Shaping a minibinder for an actinomycete single-stranded DNA-binding protein

A tryptophan on a beta strand, two places along from a histidine, is the landmark of this site on the single-stranded DNA-binding protein from Actinomycetes. The surrounding strands mix hydrophobic side chains with charged ones. The binder has 73 residues and three helices.

Target sequence: MSFGETPITVIGNLTGEPELKYTASGQALARFTIASTPRTFDRESNQWKDGTSTFFRCAAWRTLAEHIAGSLPKGSRVVASGRIRQHDWQTPEGEKRSMLVVEVDDIGASLRFTNVSIEGKGTRTAPATSSDPWNAVTSEPETGSGAKADEPPF

Starting binder: SKKFSQAEKVEIAREFMKWLKKYRAANGISDKANGGKPTMNEFIAFLREYMGPHPPLSEDDRFDLYLFVYYSA

Structure prediction before any mutation:
Amino acid sequence: MSFGETPITVIGNLTGEPELKYTASGQALARFTIASTPRTFDRESNQWKDGTSTFFRCAAWRTLAEHIAGSLPKGSRVVASGRIRQHDWQTPEGEKRSMLVVEVDDIGASLRFTNVSIEGKGTRTAPATSSDPWNAVTSEPETGSGAKADEPPF
Amino acid sequence: SKKFSQAEKVEIAREFMKWLKKYRAANGISDKANGGKPTMNEFIAFLREYMGPHPPLSEDDRFDLYLFVYYSA
Repeated sequence: MSFGETPITVIGNLTGEPELKYTASGQALARFTIASTPRTFDRESNQWKDGTSTFFRCAAWRTLAEHIAGSLPKGSRVVASGRIRQHDWQTPEGEKRSMLVVEVDDIGASLRFTNVSIEGKGTRTAPATSSDPWNAVTSEPETGSGAKADEPPF
Repeated sequence: SKKFSQAEKVEIAREFMKWLKKYRAANGISDKANGGKPTMNEFIAFLREYMGPHPPLSEDDRFDLYLFVYYSA
């Protein structure tokens, strides 16, 4: 039973390619780091400026690990949900060390600045240059083939 | 510092877990200590025995190898 675990949501960019490894039993492990960089408004320049970055070491398992490595390249902006844990030790010289690791439960690409395609789903076709073709929110797309076409995936 | 292949990391993990069982028994530490997971101090002690007092690993590389073992346990 887990007790006292700390949930965390981390939003930021991958600092490198996820490192995918397999244990002797074939279980996948992905390791990667997320850089979270808040932005603050600077009144003197009237511009948004980057604040100090916080770096989160992350670990993910099994099929999630494989999907991360296959889907999220270096620089991807992501939203990760997981649990954060600290590891403490002392060096032989007696200096105290600690590091935080996020054990990722789920992760997704952030849509804040980019489109995303979902593999294996039908896509909703949006007009690239359409003005406002919405008929009504209750309108259904019509299927265009003689075979039973899939309904829109949303 | 030395870089290890995935196969070498798996072998280090296996050797560490065998060592850890003996180490905990010899020091009166339960196998279930730390939720059954190794600690970084235990891994440091192992590396000193396994590779000598100055393992050819940076602090970051030692921690990353520890995490591989920790999550493999």

All structures and binding effects here are computed predictions, not experimental findings. Each variant makes one or more replacements in the running best, which is initially the starting binder, and is compared with it.

Would passing over Q6->E with Y71->F mean missing a better binder? No, predicted binding is about the same, and neither replacement is kept. On helix 1, E6 turns a simple contact with target K21 into a salt bridge. On helix 3, F71 still touches target A59 and E103, but loses the hydrogen bond to E103 and contact with L29, W61 and V101. A gain may be cancelling a loss, though contacts also shift elsewhere.

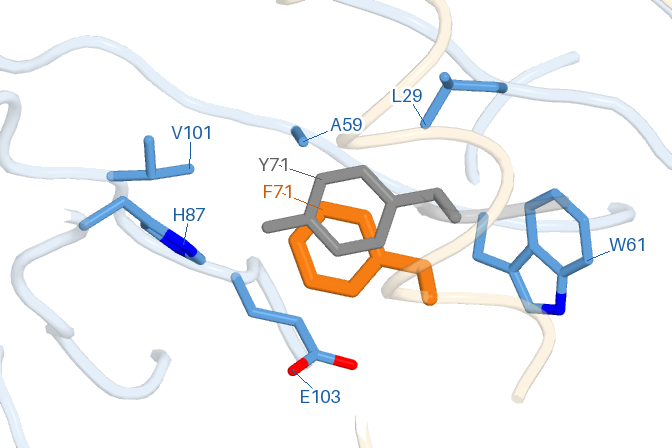
Y71->F is shown among target L29, A59, W61 and E103, with the old side chain gray, the new one orange and target residues blue. In every panel, a dashed line is a polar contact in that particular model; the text counts only contacts that most of the models share.

Should D64->E with F68->S raise or lower binding? Lower it, according to the prediction. In the running best, these helix 3 residues supply a salt bridge to target R31 and a ring against target K21 and L29. The variant cannot be placed reliably on the target, so its contacts are unknown, and neither replacement can be singled out.

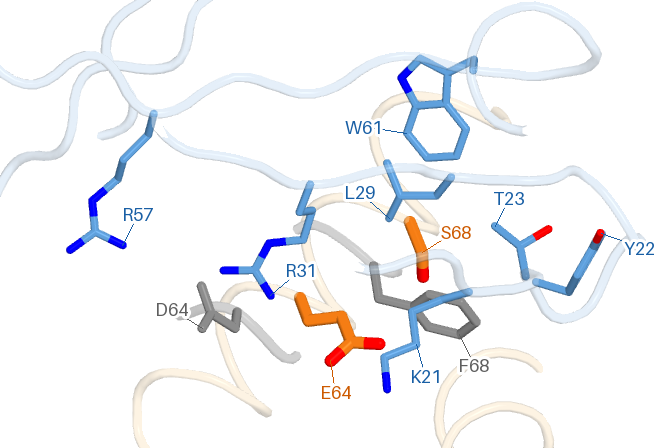
D64->E and F68->S are shown with target K21, L29, R31 and R57.

Is D64->H a gain or a loss for binding? A predicted loss. Histidine replaces the small acid that pairs with target R31 with a bulkier, mostly neutral ring. Aspartate may suit this basic patch in both size and charge, but the variant's placement is too uncertain to confirm that.

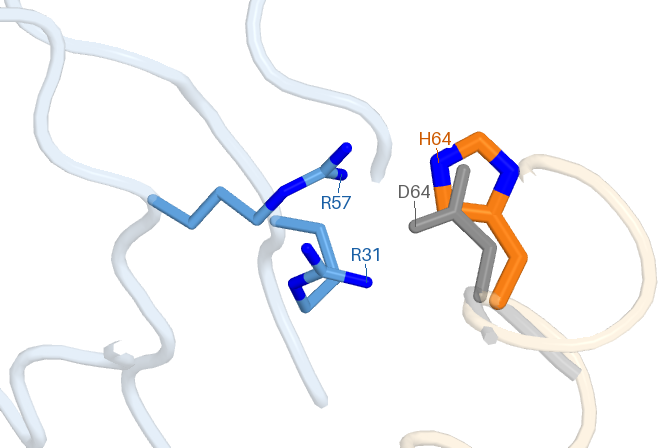
D64->H is laid onto the earlier design's pose beside target R31 and R57.

Is K9->E a favourable change? Yes, predicted binding improves greatly, and this variant becomes the running best. On helix 1, K9 forms a salt bridge with target E19 but also lies against the positive charge of target K21. E9 pairs with K21 instead. The likely benefit is that a repulsion becomes an attraction.

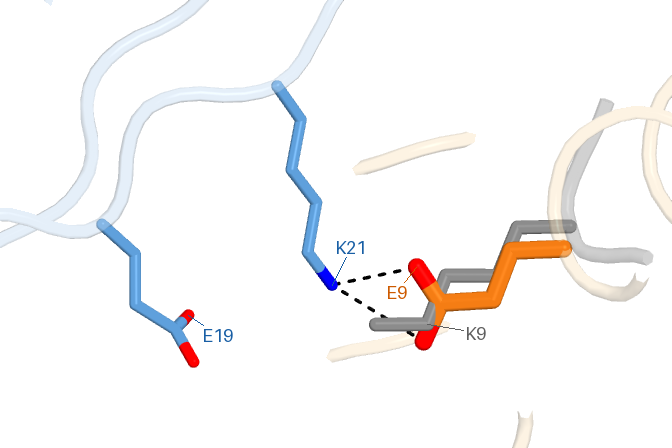
K9->E is shown with target E19 and K21.

Would Q6->N make a stronger or a weaker candidate? Stronger, as modelled, and N6 is carried forward. Glutamine rests against target K21; the shorter asparagine keeps that contact, adds target Y22 and hydrogen-bonds to its backbone. The shorter reach seems to put the amide where the strand can use it. The gain comes even though binder D64 loses its salt bridge to target R31.

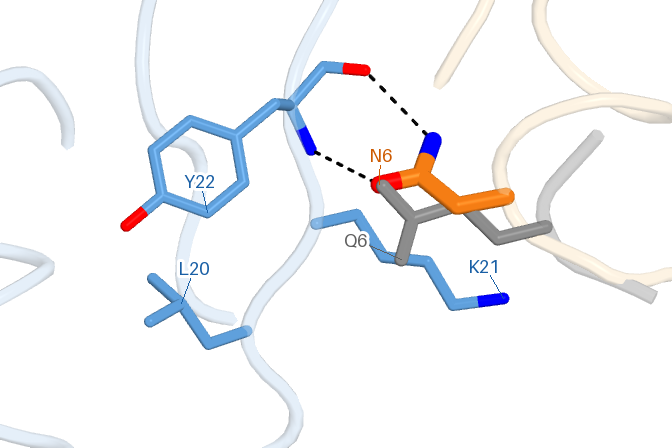
Q6->N is shown with target L20, K21 and Y22.

Would dropping S72->L mean missing a better binder? No, computed binding falls sharply. Near the end of helix 3, serine and leucine both touch target T23, so the contacts alone do not explain the fall. There may be room here for only a small side chain.

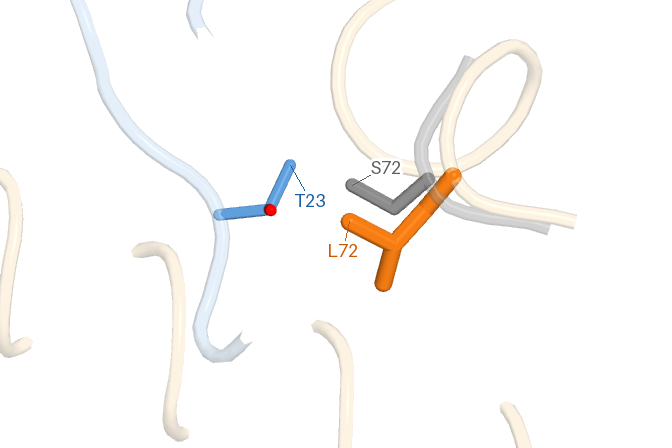
S72->L is shown beside target T23.

Relative to the running best, would D60->S raise or lower binding? Neither, by prediction, so D60 stays. Serine gives up this helix 3 residue's salt bridge to target R57 and only grazes the arginine. The bridge apparently contributes little, as is common for charge pairs that compete with water.

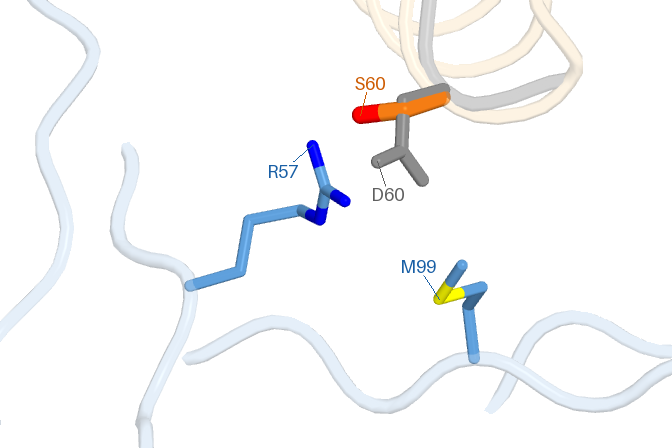
D60->S is shown with target R57 and M99.

Does F4->Y count as a gain or a loss? It is a predicted wash and is not kept. F4, in the binder's opening loop, hardly reaches target K21, whereas Y4 hydrogen-bonds to it through its own backbone. That bond makes no use of the new hydroxyl and may be worth little in a flexible segment.

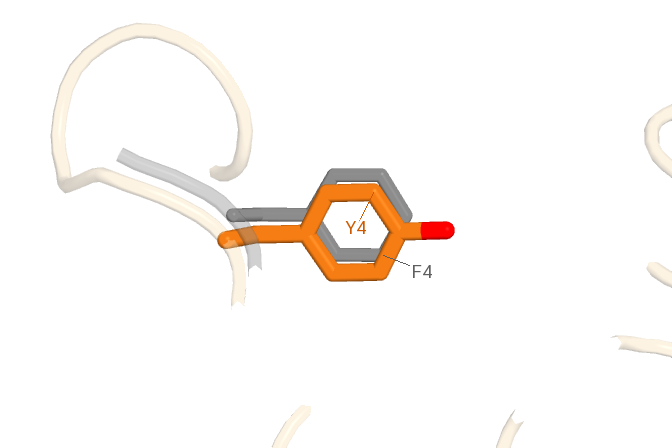
F4->Y is shown with no target residue close enough to draw.

Is D60->E favourable for binding? It is modelled as neutral, and D60 again stays. The longer acid preserves the salt bridge to target R57. Since aspartate, glutamate and serine fare alike, this position looks tolerant.

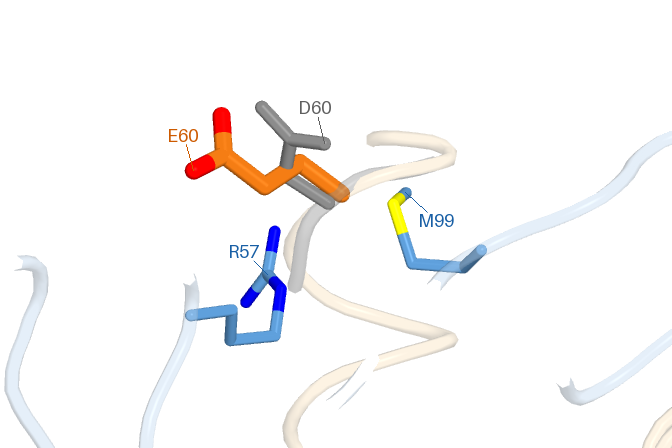
D60->E is shown with target R57 and M99.

Is the variant with M17->F and R62->E a stronger or a weaker candidate? Stronger, the prediction says, and both replacements enter the running best. Neither position 17 on helix 1 nor position 62 on helix 3 holds a lasting contact with the target, before or after, so contacts offer no explanation. Better internal packing or a charge more suited to this basic site is possible, but neither replacement can take the credit alone.

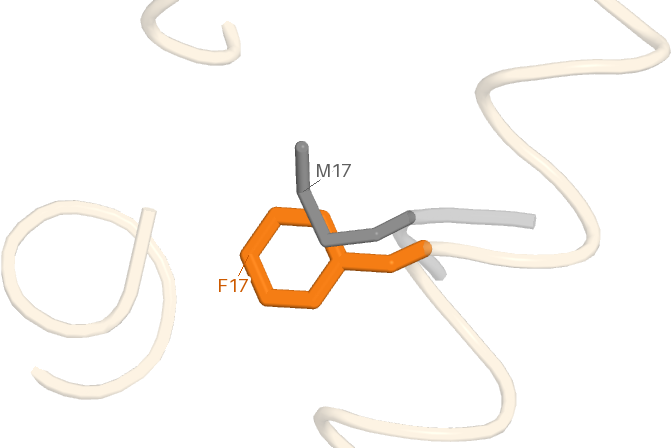
M17->F is shown with no target residue near enough to include.

Would setting aside Y66->F with F68->I forfeit a better binder? No, binding is expected to decline. F66 still leans on target H87 but lacks the hydroxyl that hydrogen-bonds to it. In the running best, F68 spans target K21, Y22 and T23, while I68 reaches only K21. Either loss on helix 3 could matter.

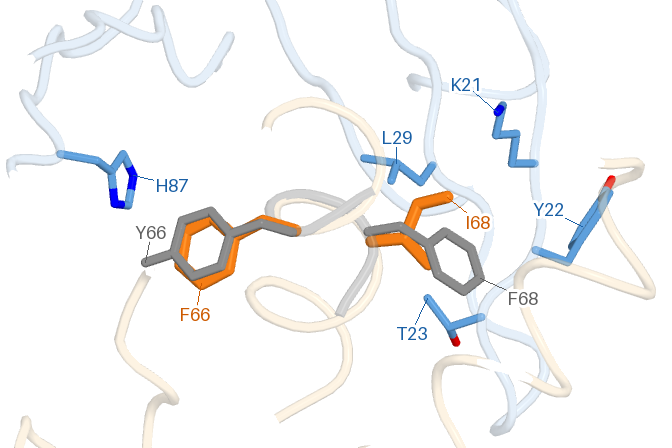
Y66->F and F68->I are shown with target K21, Y22, T23 and H87.

Should E9->V with Y71->N push binding up or down? Far down, as computed. V9 touches target K21 but cannot form the salt bridge. N71 touches and hydrogen-bonds to target W61, yet gives up the tyrosine's contacts with target L29, A59 and E103. Losing a charge pair and a broad aromatic surface together probably outweighs the new salt bridges that appear elsewhere.

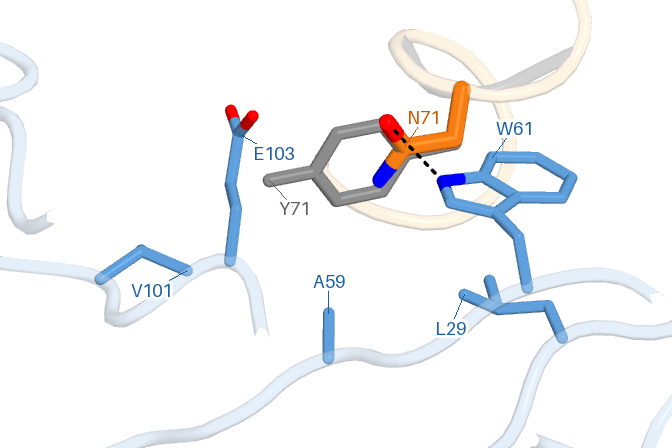
Y71->N is shown among target L29, A59, W61, V101 and E103.

Would Y66->P be a gain or a loss? A large predicted loss. Y66 lies against target H87 and hydrogen-bonds to it, while the proline variant has no dependable bound arrangement. Proline lacks the backbone NH that a helix needs, so it may distort helix 3 as well as remove the aromatic ring.

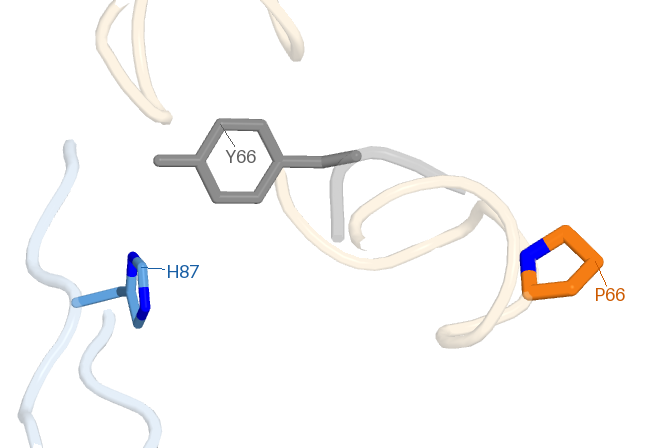
Y66->P is laid onto the earlier design's pose beside target H87.

Is N6->Y with Y70->L a favourable change? No, it is predicted to be strongly unfavourable. Y6 keeps the hydrogen bond to the backbone of target Y22, but rests on that residue instead of K21. On helix 3, L70 only brushes target H87, where Y70 makes a steady contact, and binder Y66 loses its hold on the histidine too. Disruption around H87 is a plausible cause, though the replacements' effects cannot be separated.

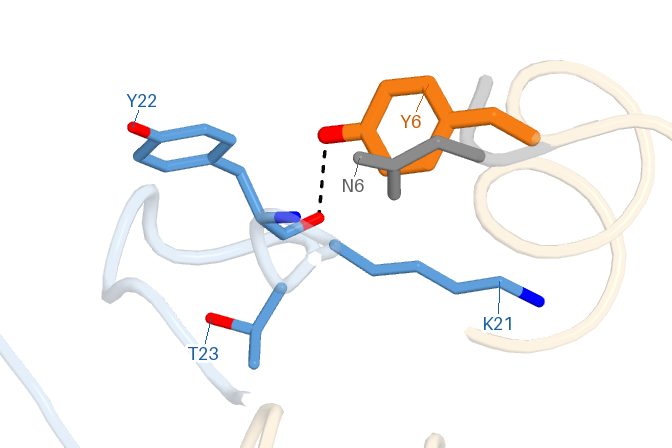
N6->Y is shown with target K21, Y22 and T23.

Would R48->M with L65->G give a stronger or a weaker candidate? Much weaker, as modelled. R48 on helix 2 and L65 on helix 3 only skim target P92 and R31, respectively. In the variant the binder sits differently, with M48 against target L29, W61 and H87, and G65 making no lasting contact. Glycine may loosen the helix, or methionine may encourage the other arrangement.

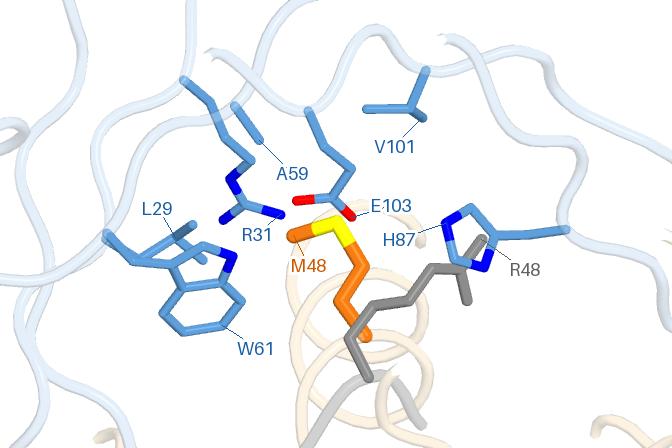
R48->M is shown near target L29, W61 and H87, with the old binder laid onto the new pose.

Would leaving out Y70->H mean overlooking a better binder? No, predicted binding declines. Both rings touch target H87, and the variant even adds contacts elsewhere, so the cause is not evident. Tyrosine's larger, more hydrophobic ring may cover the target histidine better.

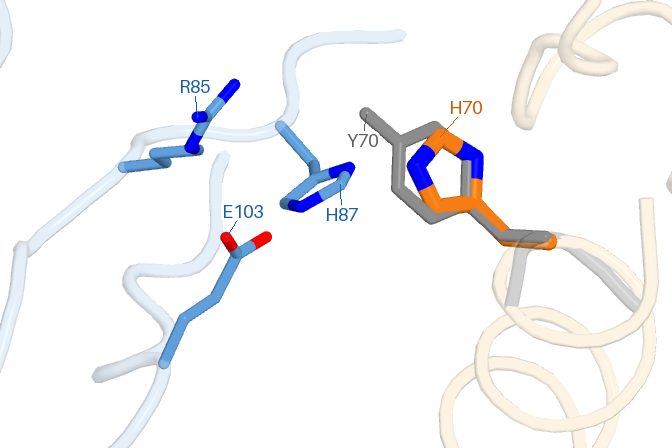
Y70->H is shown with target R85, H87 and E103.

Would Y66->F with L67->R raise or lower binding? The expected effect is to lower it. F66 again forfeits the hydrogen bond to target H87. L67 nestles against target H87 and V101, whereas R67 retains only V101 and brings positive charge toward an already basic surface. Both variants containing F66 fare worse, but neither tests it alone.

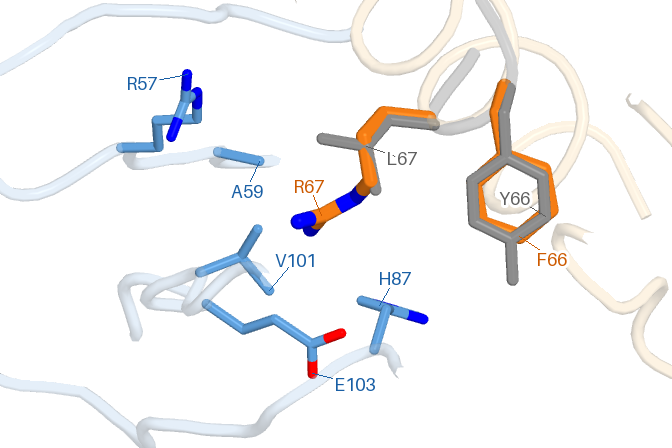
Y66->F and L67->R are shown with target R57, H87 and V101.

Is Y71->F on its own a gain or a loss? A loss, by prediction. The ring still meets target L29, A59 and E103, but the hydrogen bond to E103 and the contact with W61 disappear. This suggests that the hydroxyl matters, and that Q6->E may have masked its removal in the earlier pairing, although the rest of the binder also differs.

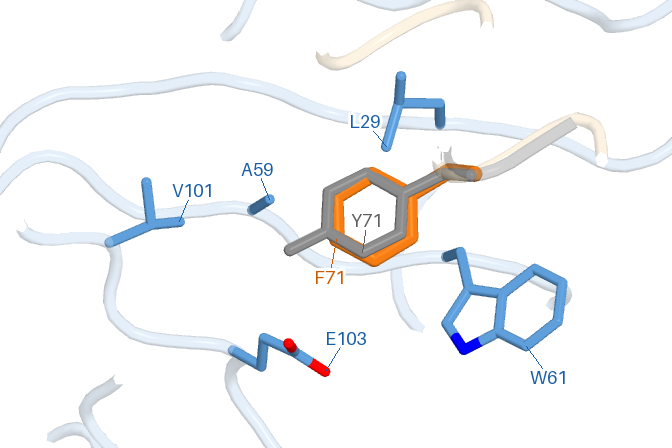
Y71->F is shown among target L29, A59, W61, V101 and E103.

Is M40->W favourable for binding the target? No, computed binding drops steeply. Either side chain touches target W89 from helix 2. With tryptophan, however, binder N41 and I44 lose contact with W89, and N41 loses its hydrogen bond to the backbone of target Q90. The rigid, bulky ring probably props its neighbours away from the strand.

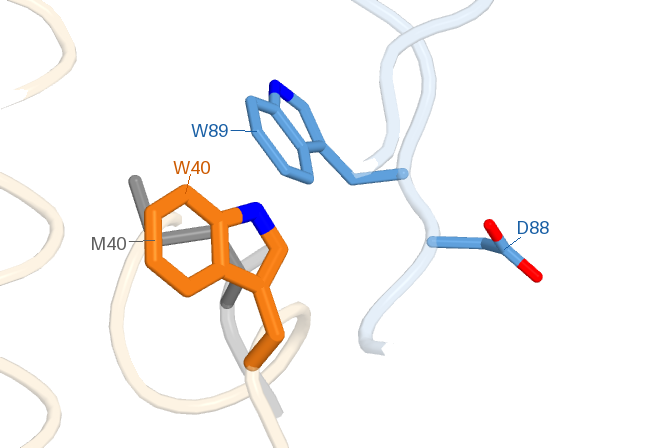
M40->W is shown with target D88 and W89.

The overall best design carries Q6->N, K9->E, M17->F and R62->E. It is predicted to bind far better than the starting binder, and its interface is modelled with confidence.

Final binder: SKKFSNAEEVEIAREFFKWLKKYRAANGISDKANGGKPTMNEFIAFLREYMGPHPPLSEDDEFDLYLFVYYSA

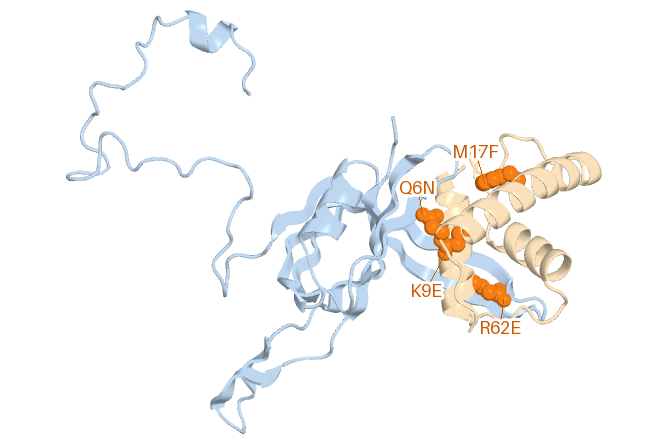
The whole final complex is shown with the target pale blue, the binder pale orange and the side chains that differ from the start as orange spheres.

Against this target, the predictions favour a helix 1 with an acid at position 9 facing target K21 and an asparagine at 6 reaching the backbone of target Y22. On helix 2, they favour flexible methionine over tryptophan at 40, letting N41 and I44 share target W89. They also favour binder F17 and E62 as a pair, for reasons the contacts do not reveal.

Helix 3 carries most of the modelled interface. The favoured arrangement has binder Y66, L67 and Y70 around target H87, binder Y71 against target W61 and hydrogen-bonded to E103, and binder F68 across target K21 to T23, with aspartate at 64 and a small serine at 72. Binder F63 lies centrally against target H87, W89 and their neighbours, but is untested, while position 60 tolerates change. The predictions argue against positive charge at binder position 9, extra bulk at 40 or 72, trimming the interface tyrosines, and putting proline, or possibly glycine, within helix 3.